The surface this binder covers on a glutathione S-transferase from Pseudomonadota is built from helices and loops, with phenylalanines and methionines lying among charged side chains.

Target sequence: MHYNDHFNLGKIDMTTTIYGLSGSRAIRSLWAIEETGIEYTHVPTHFFNDSKTPEYLAINPNGRIPALADGDTMLFESMAINLYLTGRYAPQLHPGNDLDLAKTMQWSVWAISEIEPLQMQIVVQKFFSGGNPDQSIIDNAGKQLDRPLLVLDTHLATTNYLLGDEFSVADLNLAGVMLLLQMVDLDLSPYGKVSSWLNQCYNRDALKRAQALD

Starting binder sequence: SFKKDMLGMLKNMLMVMVDYFDLSEDKTDEIEEEREDFKDKINSLDLTDEELIKRVLDFAKEIFNKYVDADYEEFLKTKEMKKILTALAYFYN

Folding the sequences together gives this model.
């Protein structure tokens, strides 16, 4: 049997499958796959147990959500999943050249390094303090967010979305991380361009569909 | 650790439940004393296994049903309880 014939006999299920819960970081990639408009299978996957089985660890060896299985392709890390999904299924959302790809990665890595740790400090105090949050930690994290939020607000004063006039995977990745700021009710009123941009991103029907999945 | 952070989530969930006592129009000194006693018990919890966690959740349901004129299952689906569960997923995942 010729190798290509064996592979072409459909031995691999062509169902695009995404694993995770909308009430977790997996929302970032559930949103992305909804933006593509493809048919896909969502498998609700709980981070306590479902993500720890040998079957799941074969897809994502970290035992975390989300993960993607698409034919032989298995990916973890929401931002990598999102780049894969837009490059393969939604080219209108994907960076069209090397510079835009670099800027997509710039804002995506920036979100993880400059935004995520500070918003997690607030989450820890608001949700894991046993009802006794340290307000000084919350206030200090909010103050430290002033610099990255000003950087973002200044950039958005010159462009409608991160890369230009149209929503792209760069916006999806960053706004997906910043959903947590909404959950902790951080006051974004000093950052009018950030607030307006988040409203545009969060009003997209694909996000609403992703949030309703489970 | 997982057990420590689960304990923190359970304590926060129970504190949200205690705030539902404030929805009662007929507060008395007796209700306020039981509320404060419950807060003290929540803060003193030292949970080391899943069976004990389940027993604490059953106790919380009993206290909720005793003092709160609301459906417990609908309380668990409230926006605030979903936020707590989401926060747990963000922290642990």
């Amino acid at each position: 049997m010729h190798y290509n014939d064996h592979f072409n006999l459909g031995k691999i299920d062509m169902t695009t499958t995404i694993y995770g819960l909308s009430g977790s970081r997996a929302i970032r990639s559930l949103w992305a796959i909804e933006e593509t408009g493809i048919e896909y299978t969502h498998v609700p996957t709980h981070f306590f147990n479902d993500s720890k089985t040998p079957e799941y660890l074969a897809i994502n060896p970290n035992g975390r959500i989300p993960a993607l299985a698409d034919g032989d392709t298995m990916l973890f890390e929401s931002m990598a999943i999102n780049l894969y999904l837009t490059g393969r299924y939604a080219p209108q959302l994907h960076p069209g050249n090397d510079l835009d790809l670099a800027k997509t990665m710039q804002w995506s890595v920036w979100a993880i390094s400059e935004i995520e740790p500070l918003q997690m400090q607030i989450v820890v105090q608001k949700f894991f303090s046993g009802g006794n949050p340290d307000q000084s930690i919350i206030d200090n994290a909010g103050k430290q967010l002033d610099r990255p939020l000003l950087v973002l607000d200044t950039h958005l004063a010159t462009t409608n979305y991160l890369l230009g006039d149209e929503f792209s995977v760069a916006d999806l990745n960053l706004a997906g991380v910043m959903l947590l700021l909404q959950m902790v009710d951080l006051d974004l009123s000093p950052y009018g361009k950030v607030s307006s941009w988040l409203n545009q991103c969060y009003n997209r029907d694909a996000l609403k569909r992703a949030q309703a999945l489970d | 650790s997982f057990k420590k952070d689960m304990l923190g989530m359970l304590k926060n969930m129970l504190m949200v439940m205690v705030d539902y006592f404030d929805l009662s129009e007929d507060k008395t000194d007796e209700i306020e004393e039981e509320r404060e006693d419950f807060k003290d018990k929540i803060n003193s919890l030292d949970l080391t296994d899943e069976e004990l966690i389940k027993r604490v959740l059953d106790f919380a349901k009993e206290i909720f049903n005793k003092y709160v004129d609301a459906d417990y299952e609908e309380f668990l689906k409230t926006k605030e309880m979903k936020k707590i569960l989401t926060a747990l997923a963000y922290f642990y995942n």

The 93-residue minibinder lays its helix 5 against the target's F47, F127, F128, M120 and M183 and the stretch from G23 to R25. Its helix 1 sits beside the target loop that follows F128. All structures here are predicted, and every binding verdict is computed from them rather than measured. Each trial makes one swap in the binder and is compared with the baseline, the best design so far.

## Trial 1: M15Q

M15, in binder helix 1, only grazes the target's G130. The predicted outcome of M15Q is a large gain of affinity, and the variant becomes the baseline. Q15 holds no lasting contact itself, but binder G8 gains a backbone-to-backbone hydrogen bond with G130, while binder N93 stops packing against target I65. A polar side chain may let helix 1 settle better against the loop.

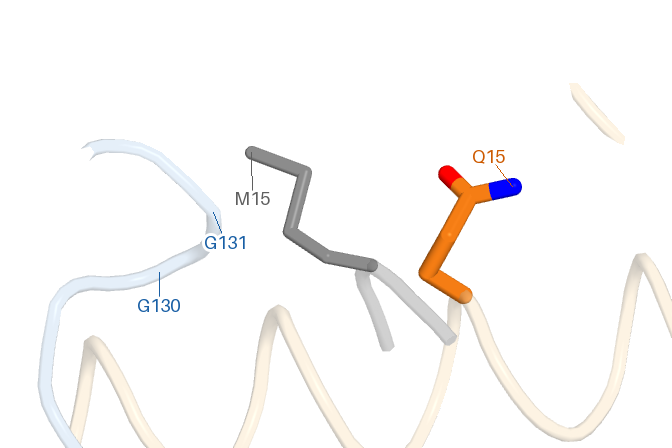
M15Q near target G130 and G131, with the old side chain gray, the new one orange and target residues blue. Only one of the repeated predictions is pictured each time, with dashes for its possible hydrogen bonds; a bond that most other predictions lack is treated as absent in the text.

## Trial 2: M6F

M6, also in binder helix 1, rests against the target's F128. Once M6F is made, the modelled interaction is severely undermined, so methionine stays. F6 has no stable contact with the target. A flexible chain can probably fit beside F128 where a rigid ring cannot.

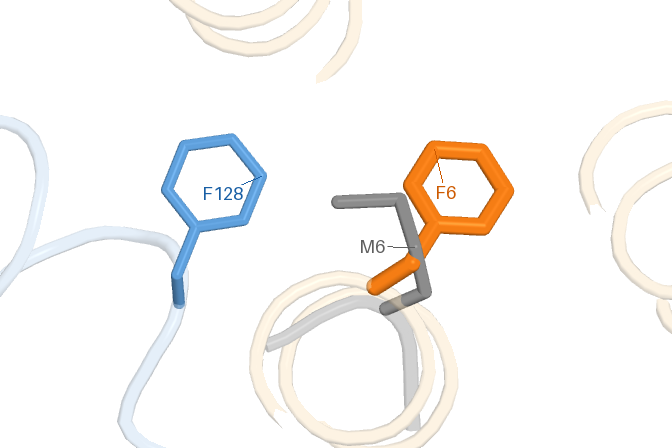
M6F beside target F128.

## Trial 3: E36L

E36, in binder helix 2, makes no persistent contact with the target. The computed verdict on E36L is roughly neutral for binding, and the swap is not kept. Leucine makes none either, which likely explains why losing the charge matters so little.

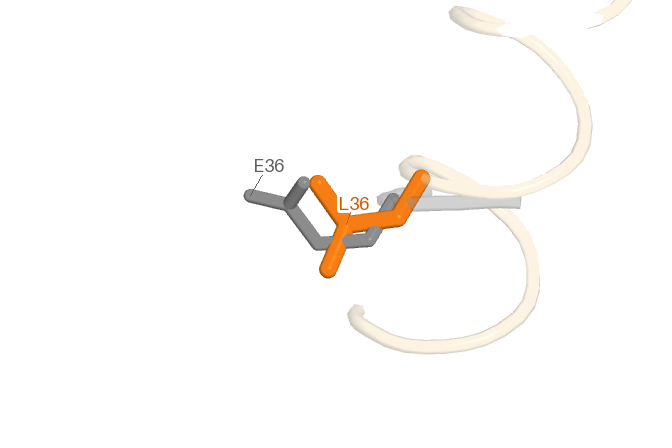
E36L, with no target residue near enough to be drawn.

## Trial 4: Y92V

Y92, at the end of binder helix 5, lies against the target's F47 and F48. The Y92V variant is predicted to bind about as strongly as the baseline, which stands. Valine reaches only F47, and binder F91 loses touch with target M120. Neither lost contact appears essential.

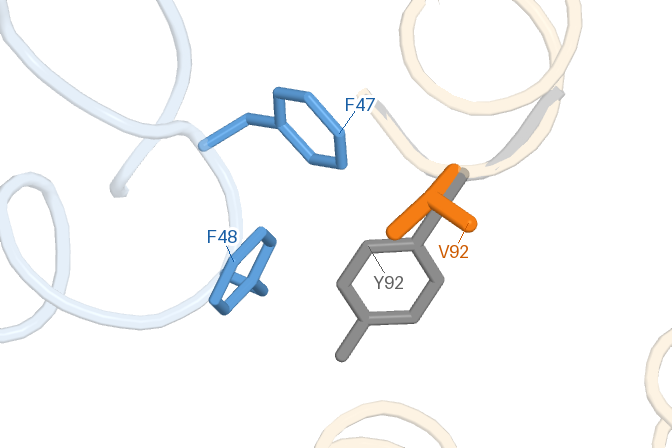
Y92V with target F47 and F48.

## Trial 5: A87V

A87, in binder helix 5, tucks against the target's F127 and F128. With A87V, binding is expected to be badly compromised, so alanine remains. Valine touches both rings and adds target V123 and M183, but binder Y90 loses target M120. The branched side chain may wedge the helix out of position, so touching more residues need not mean fitting better.

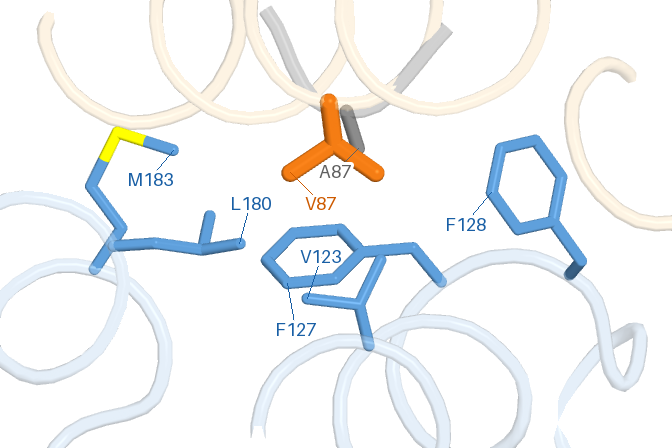
A87V among target V123, F127, F128, L180 and M183.

## Trial 6: T86D

T86, in binder helix 5, meets the target's G23 and M183. Predicted binding is much worsened by T86D, and the swap is dropped. Aspartate keeps only G23, and binder K83 also stops packing against M183; contacts gained elsewhere do not compensate. The likely cost is a negative charge, which prefers water, placed beside a nonpolar methionine.

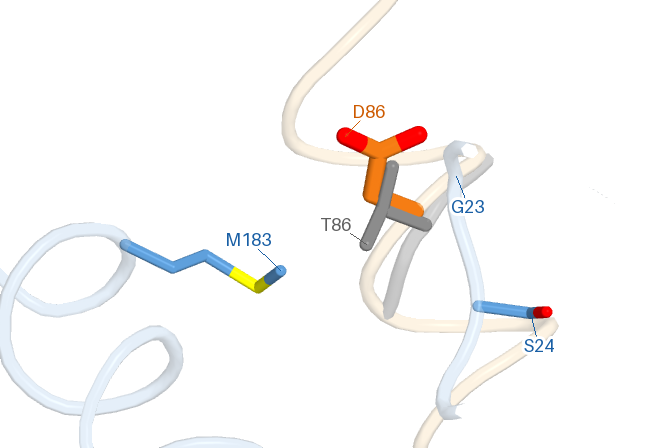
T86D with target G23, S24 and M183.

## Trial 7: N12Y

N12, in binder helix 1, just brushes the target's K126 and F127. For N12Y the prediction is a gain of affinity, and it joins M15Q in the baseline. Tyrosine lies against target F127, G130 and G131. Binder Q15 and K83 also gain hydrogen bonds to the target backbone, at G130 and M183 respectively. Glycines leave their backbone exposed, which probably gives a flat ring a good surface to rest on.

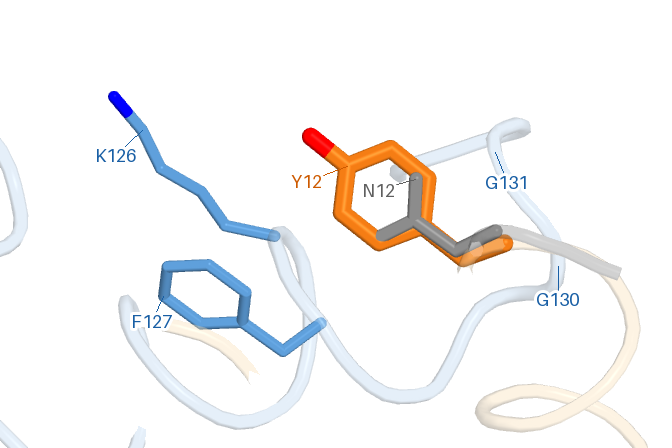
N12Y with target K126, F127, G130 and G131.

## Trial 8: Y92E

In the new baseline, binder Y92 touches the target's F47, F48 and K52. After Y92E, the modelled interaction is essentially preserved, and the baseline is unchanged. Glutamate contacts only F47 and forms no salt bridge with K52. An opposite charge nearby does not guarantee a pairing.

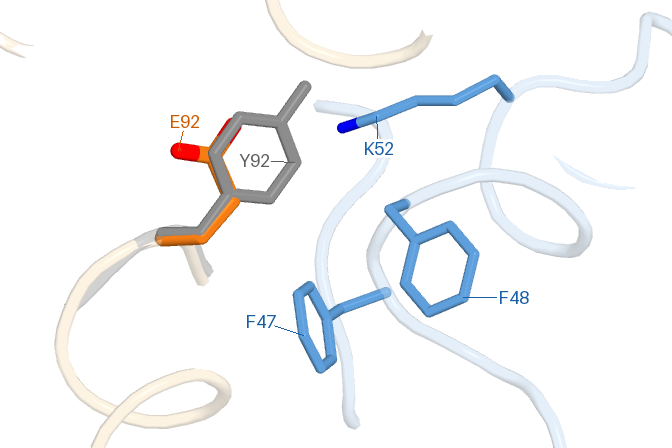
Y92E with target F47, F48 and K52.

## Trial 9: I84Y

I84, in binder helix 5, presses on the target's F127. I84Y is computed to be strongly destabilizing for binding and is discarded. Tyrosine still meets F127, but binder M6 loses target F128, and binder Q15 and K83 lose their hydrogen bonds to the target backbone. The larger ring may disturb how both helices sit.

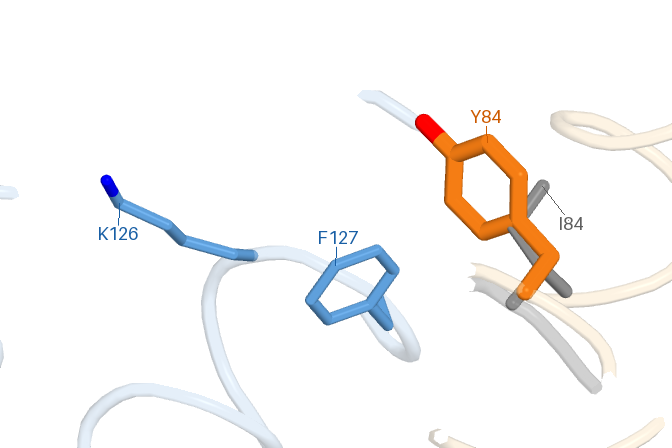
I84Y beside target K126 and F127.

## Trial 10: K83R

K83, in binder helix 5, contacts the target's F127 and M183, hydrogen bonds to the M183 backbone and forms a salt bridge with target D185. The K83R variant is expected to bind about as well, so lysine stays. Arginine retains all of this and adds a hydrogen bond to the backbone of target Q182. Either long, positive side chain seems to serve.

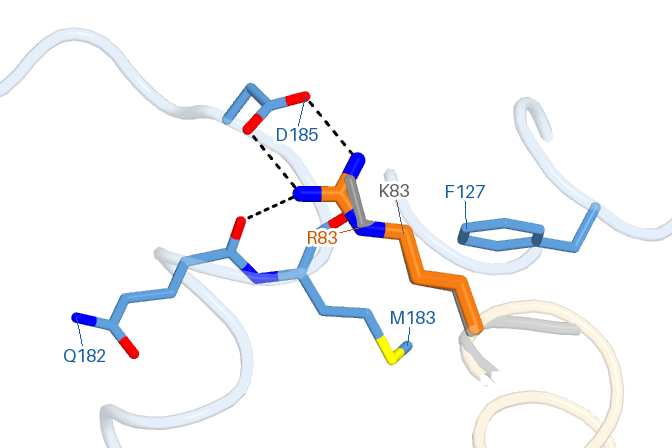
K83R with target F127, Q182, M183 and D185.

## Trial 11: K11T

K11, in binder helix 1, leans on the target's G130. Making K11T leaves predicted binding largely untouched, and the swap is not carried forward. Threonine keeps the same contact, suggesting that it needs neither the length nor the charge of lysine.

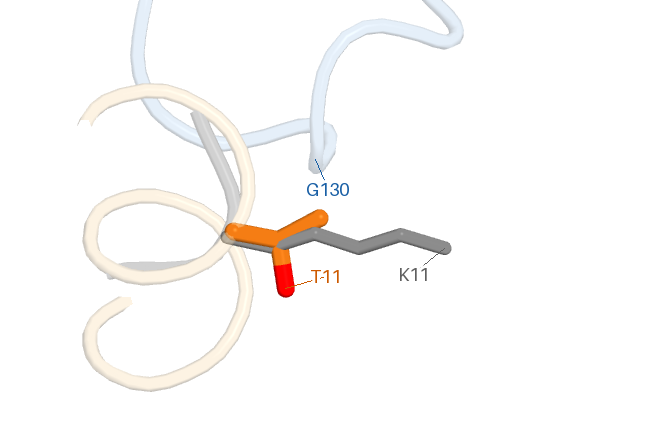
K11T beside target G130.

## Trial 12: Y90H

Y90, in binder helix 5, sits among the target's S24, R25, M120 and L180, and its backbone hydrogen bonds to R25. Computed binding holds about steady with Y90H, and the baseline keeps tyrosine. Histidine preserves these contacts, and binder F91 regains target M120. A smaller aromatic ring apparently fills the site adequately.

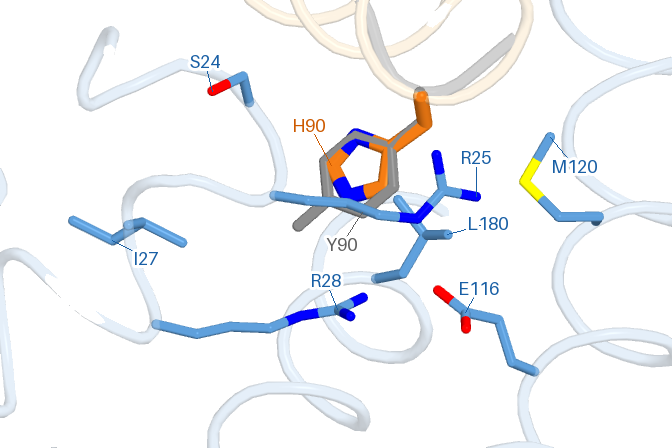
Y90H among target residues including S24, R25, M120 and L180.

## Trial 13: M9S

M9, in binder helix 1, lies against the target's F128. The predicted result of M9S is a loss of affinity, so methionine is retained. Serine still touches F128, but binder M6 no longer does, and binder Q15 loses its hydrogen bond to target G130. The long nonpolar side chain probably helps hold its neighbours in place.

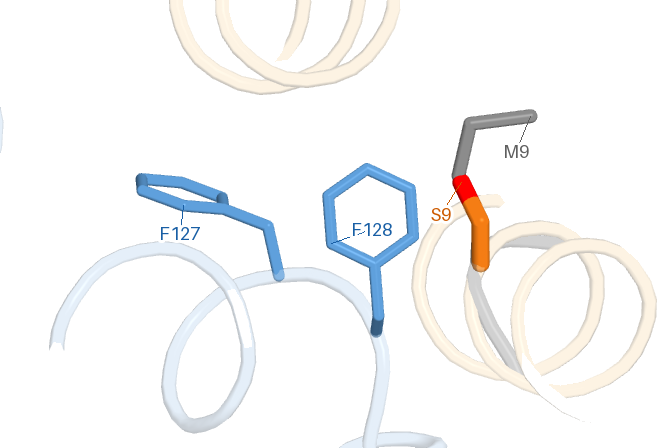
M9S with target F127 and F128.

## Trial 14: D5K

D5, early in binder helix 1, also contacts the target's F128. With D5K in place, the modelled interaction stays much as in the baseline, which is kept. Lysine reaches target V124 as well as F128. Since reversing the charge changes so little, electrostatics here probably contribute little.

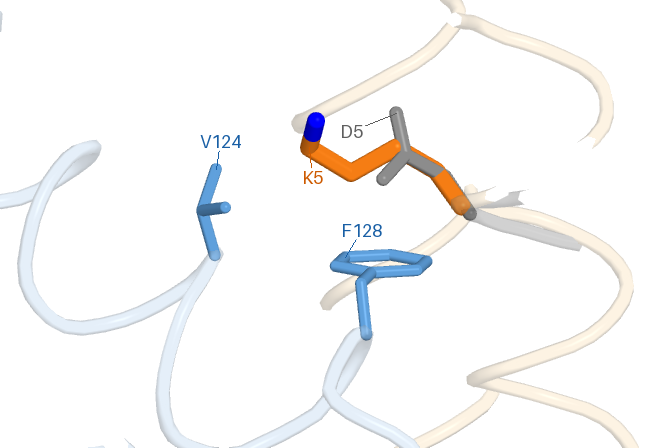
D5K with target V124 and F128.

## Trial 15: Y12G

Binder Y12 covers the target's F127, G130 and G131. The computed verdict on Y12G is destabilizing for binding, and tyrosine stays. Glycine holds no lasting contact, and the hydrogen bonds that binder Q15 and K83 gained with N12Y disappear. This supports the idea that the ring steadies the interface, although glycine may also loosen the helix.

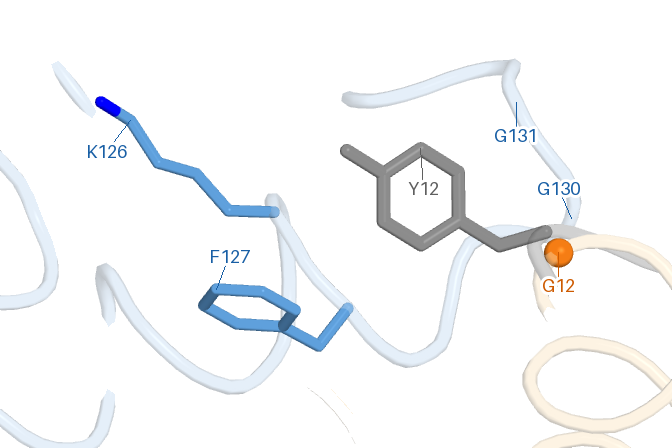
Y12G with target K126, F127, G130 and G131.

## Trial 16: Y92G

Y92G removes the binder side chain that touches the target's F47, F48 and K52. The variant is predicted to bind about as strongly and is not adopted. Glycine only skims F47, while binder I53 picks up that ring and binder F91 meets target M120. With valine, glutamate and glycine all tolerated, this side chain looks dispensable.

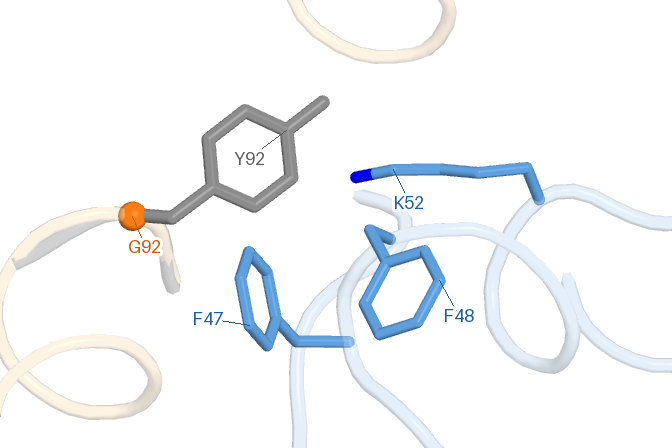
Y92G with target F47, F48 and K52.

## Trial 17: L88Y

L88, in binder helix 5, rests on the target's F47. L88Y is expected to compromise binding, so leucine remains. Tyrosine spans target F47 and F128, but binder A87 loses F128 and binder Y92 loses target F47 and F48. Because Y92 seems dispensable, crowding around A87 is the likelier cause.

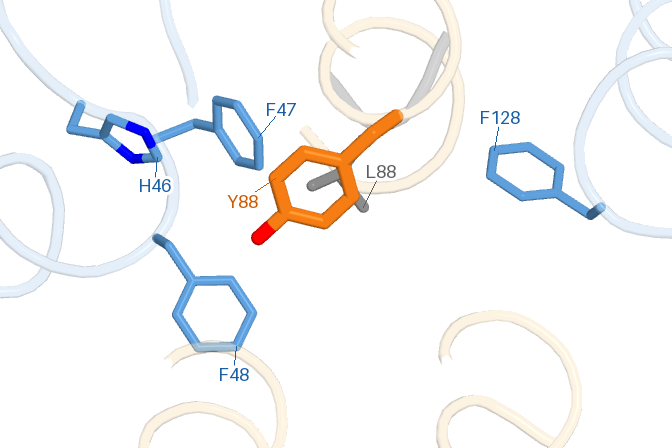
L88Y with target H46, F47, F48 and F128.

## Trial 18: N93V

N93, the binder's C-terminal residue, touches the target's F47, R64 and I65, with hydrogen bonds from its backbone to R64 and from its side chain to the I65 backbone. Predicted binding is about steady with N93V, and the baseline stands. Valine loses those bonds and merely brushes target R25 and R64. The contacts do not explain why this costs so little, though chain ends are often mobile.

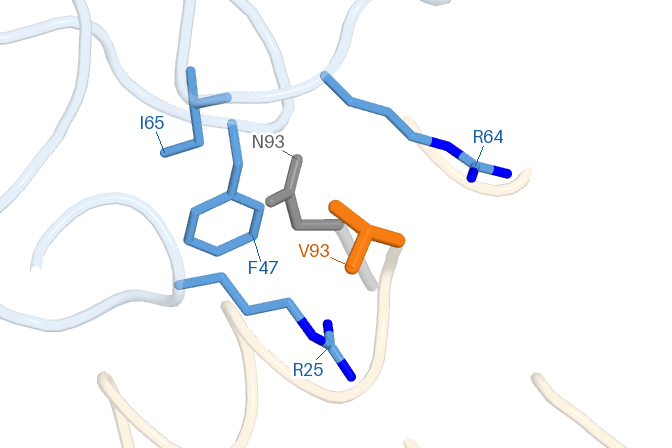
N93V with target R25, F47, R64 and I65.

## What the target wants

The best design overall is M15Q/N12Y, predicted to bind far better than the start, with a confidently modelled interface.

Final binder sequence: SFKKDMLGMLKYMLQVMVDYFDLSEDKTDEIEEEREDFKDKINSLDLTDEELIKRVLDFAKEIFNKYVDADYEEFLKTKEMKKILTALAYFYN

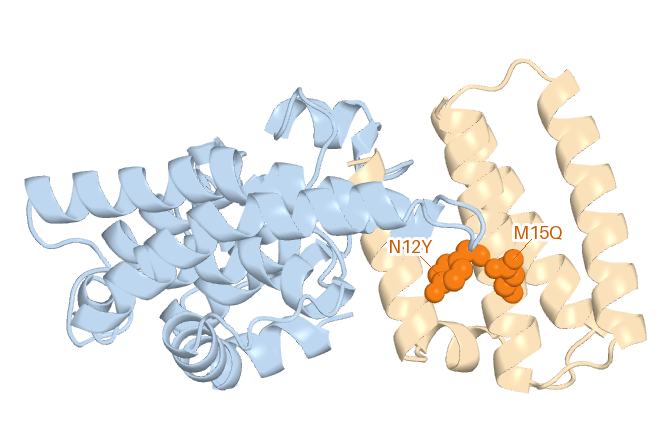
The whole final complex, with the target pale blue, the binder pale orange and the side chains changed by M15Q/N12Y as orange spheres.

The predictions favor a binder that fits closely around the target's F127 and F128 using two helices. On binder helix 5, they prefer aliphatic I84 and L88 to tyrosine, small A87 to valine, and neutral T86 to aspartate beside target M183. A long positive side chain at binder position 83 pairs with target D185, and either tyrosine or histidine suits position 90. On binder helix 1, they favor flexible methionines at 6 and 9 against target F128, tyrosine at 12 over the target's G130 and G131, and polar glutamine at 15 beside that loop.

Binder positions 5, 11, 36, 92 and 93 tolerate the swaps tried, with no predicted gain. The changes to avoid are added bulk at 6, 84, 87 and 88, a negative charge at 86, and very small side chains at 9 and 12. Against this target, the predictions favor new contacts that leave the existing fit around F127 and F128 intact.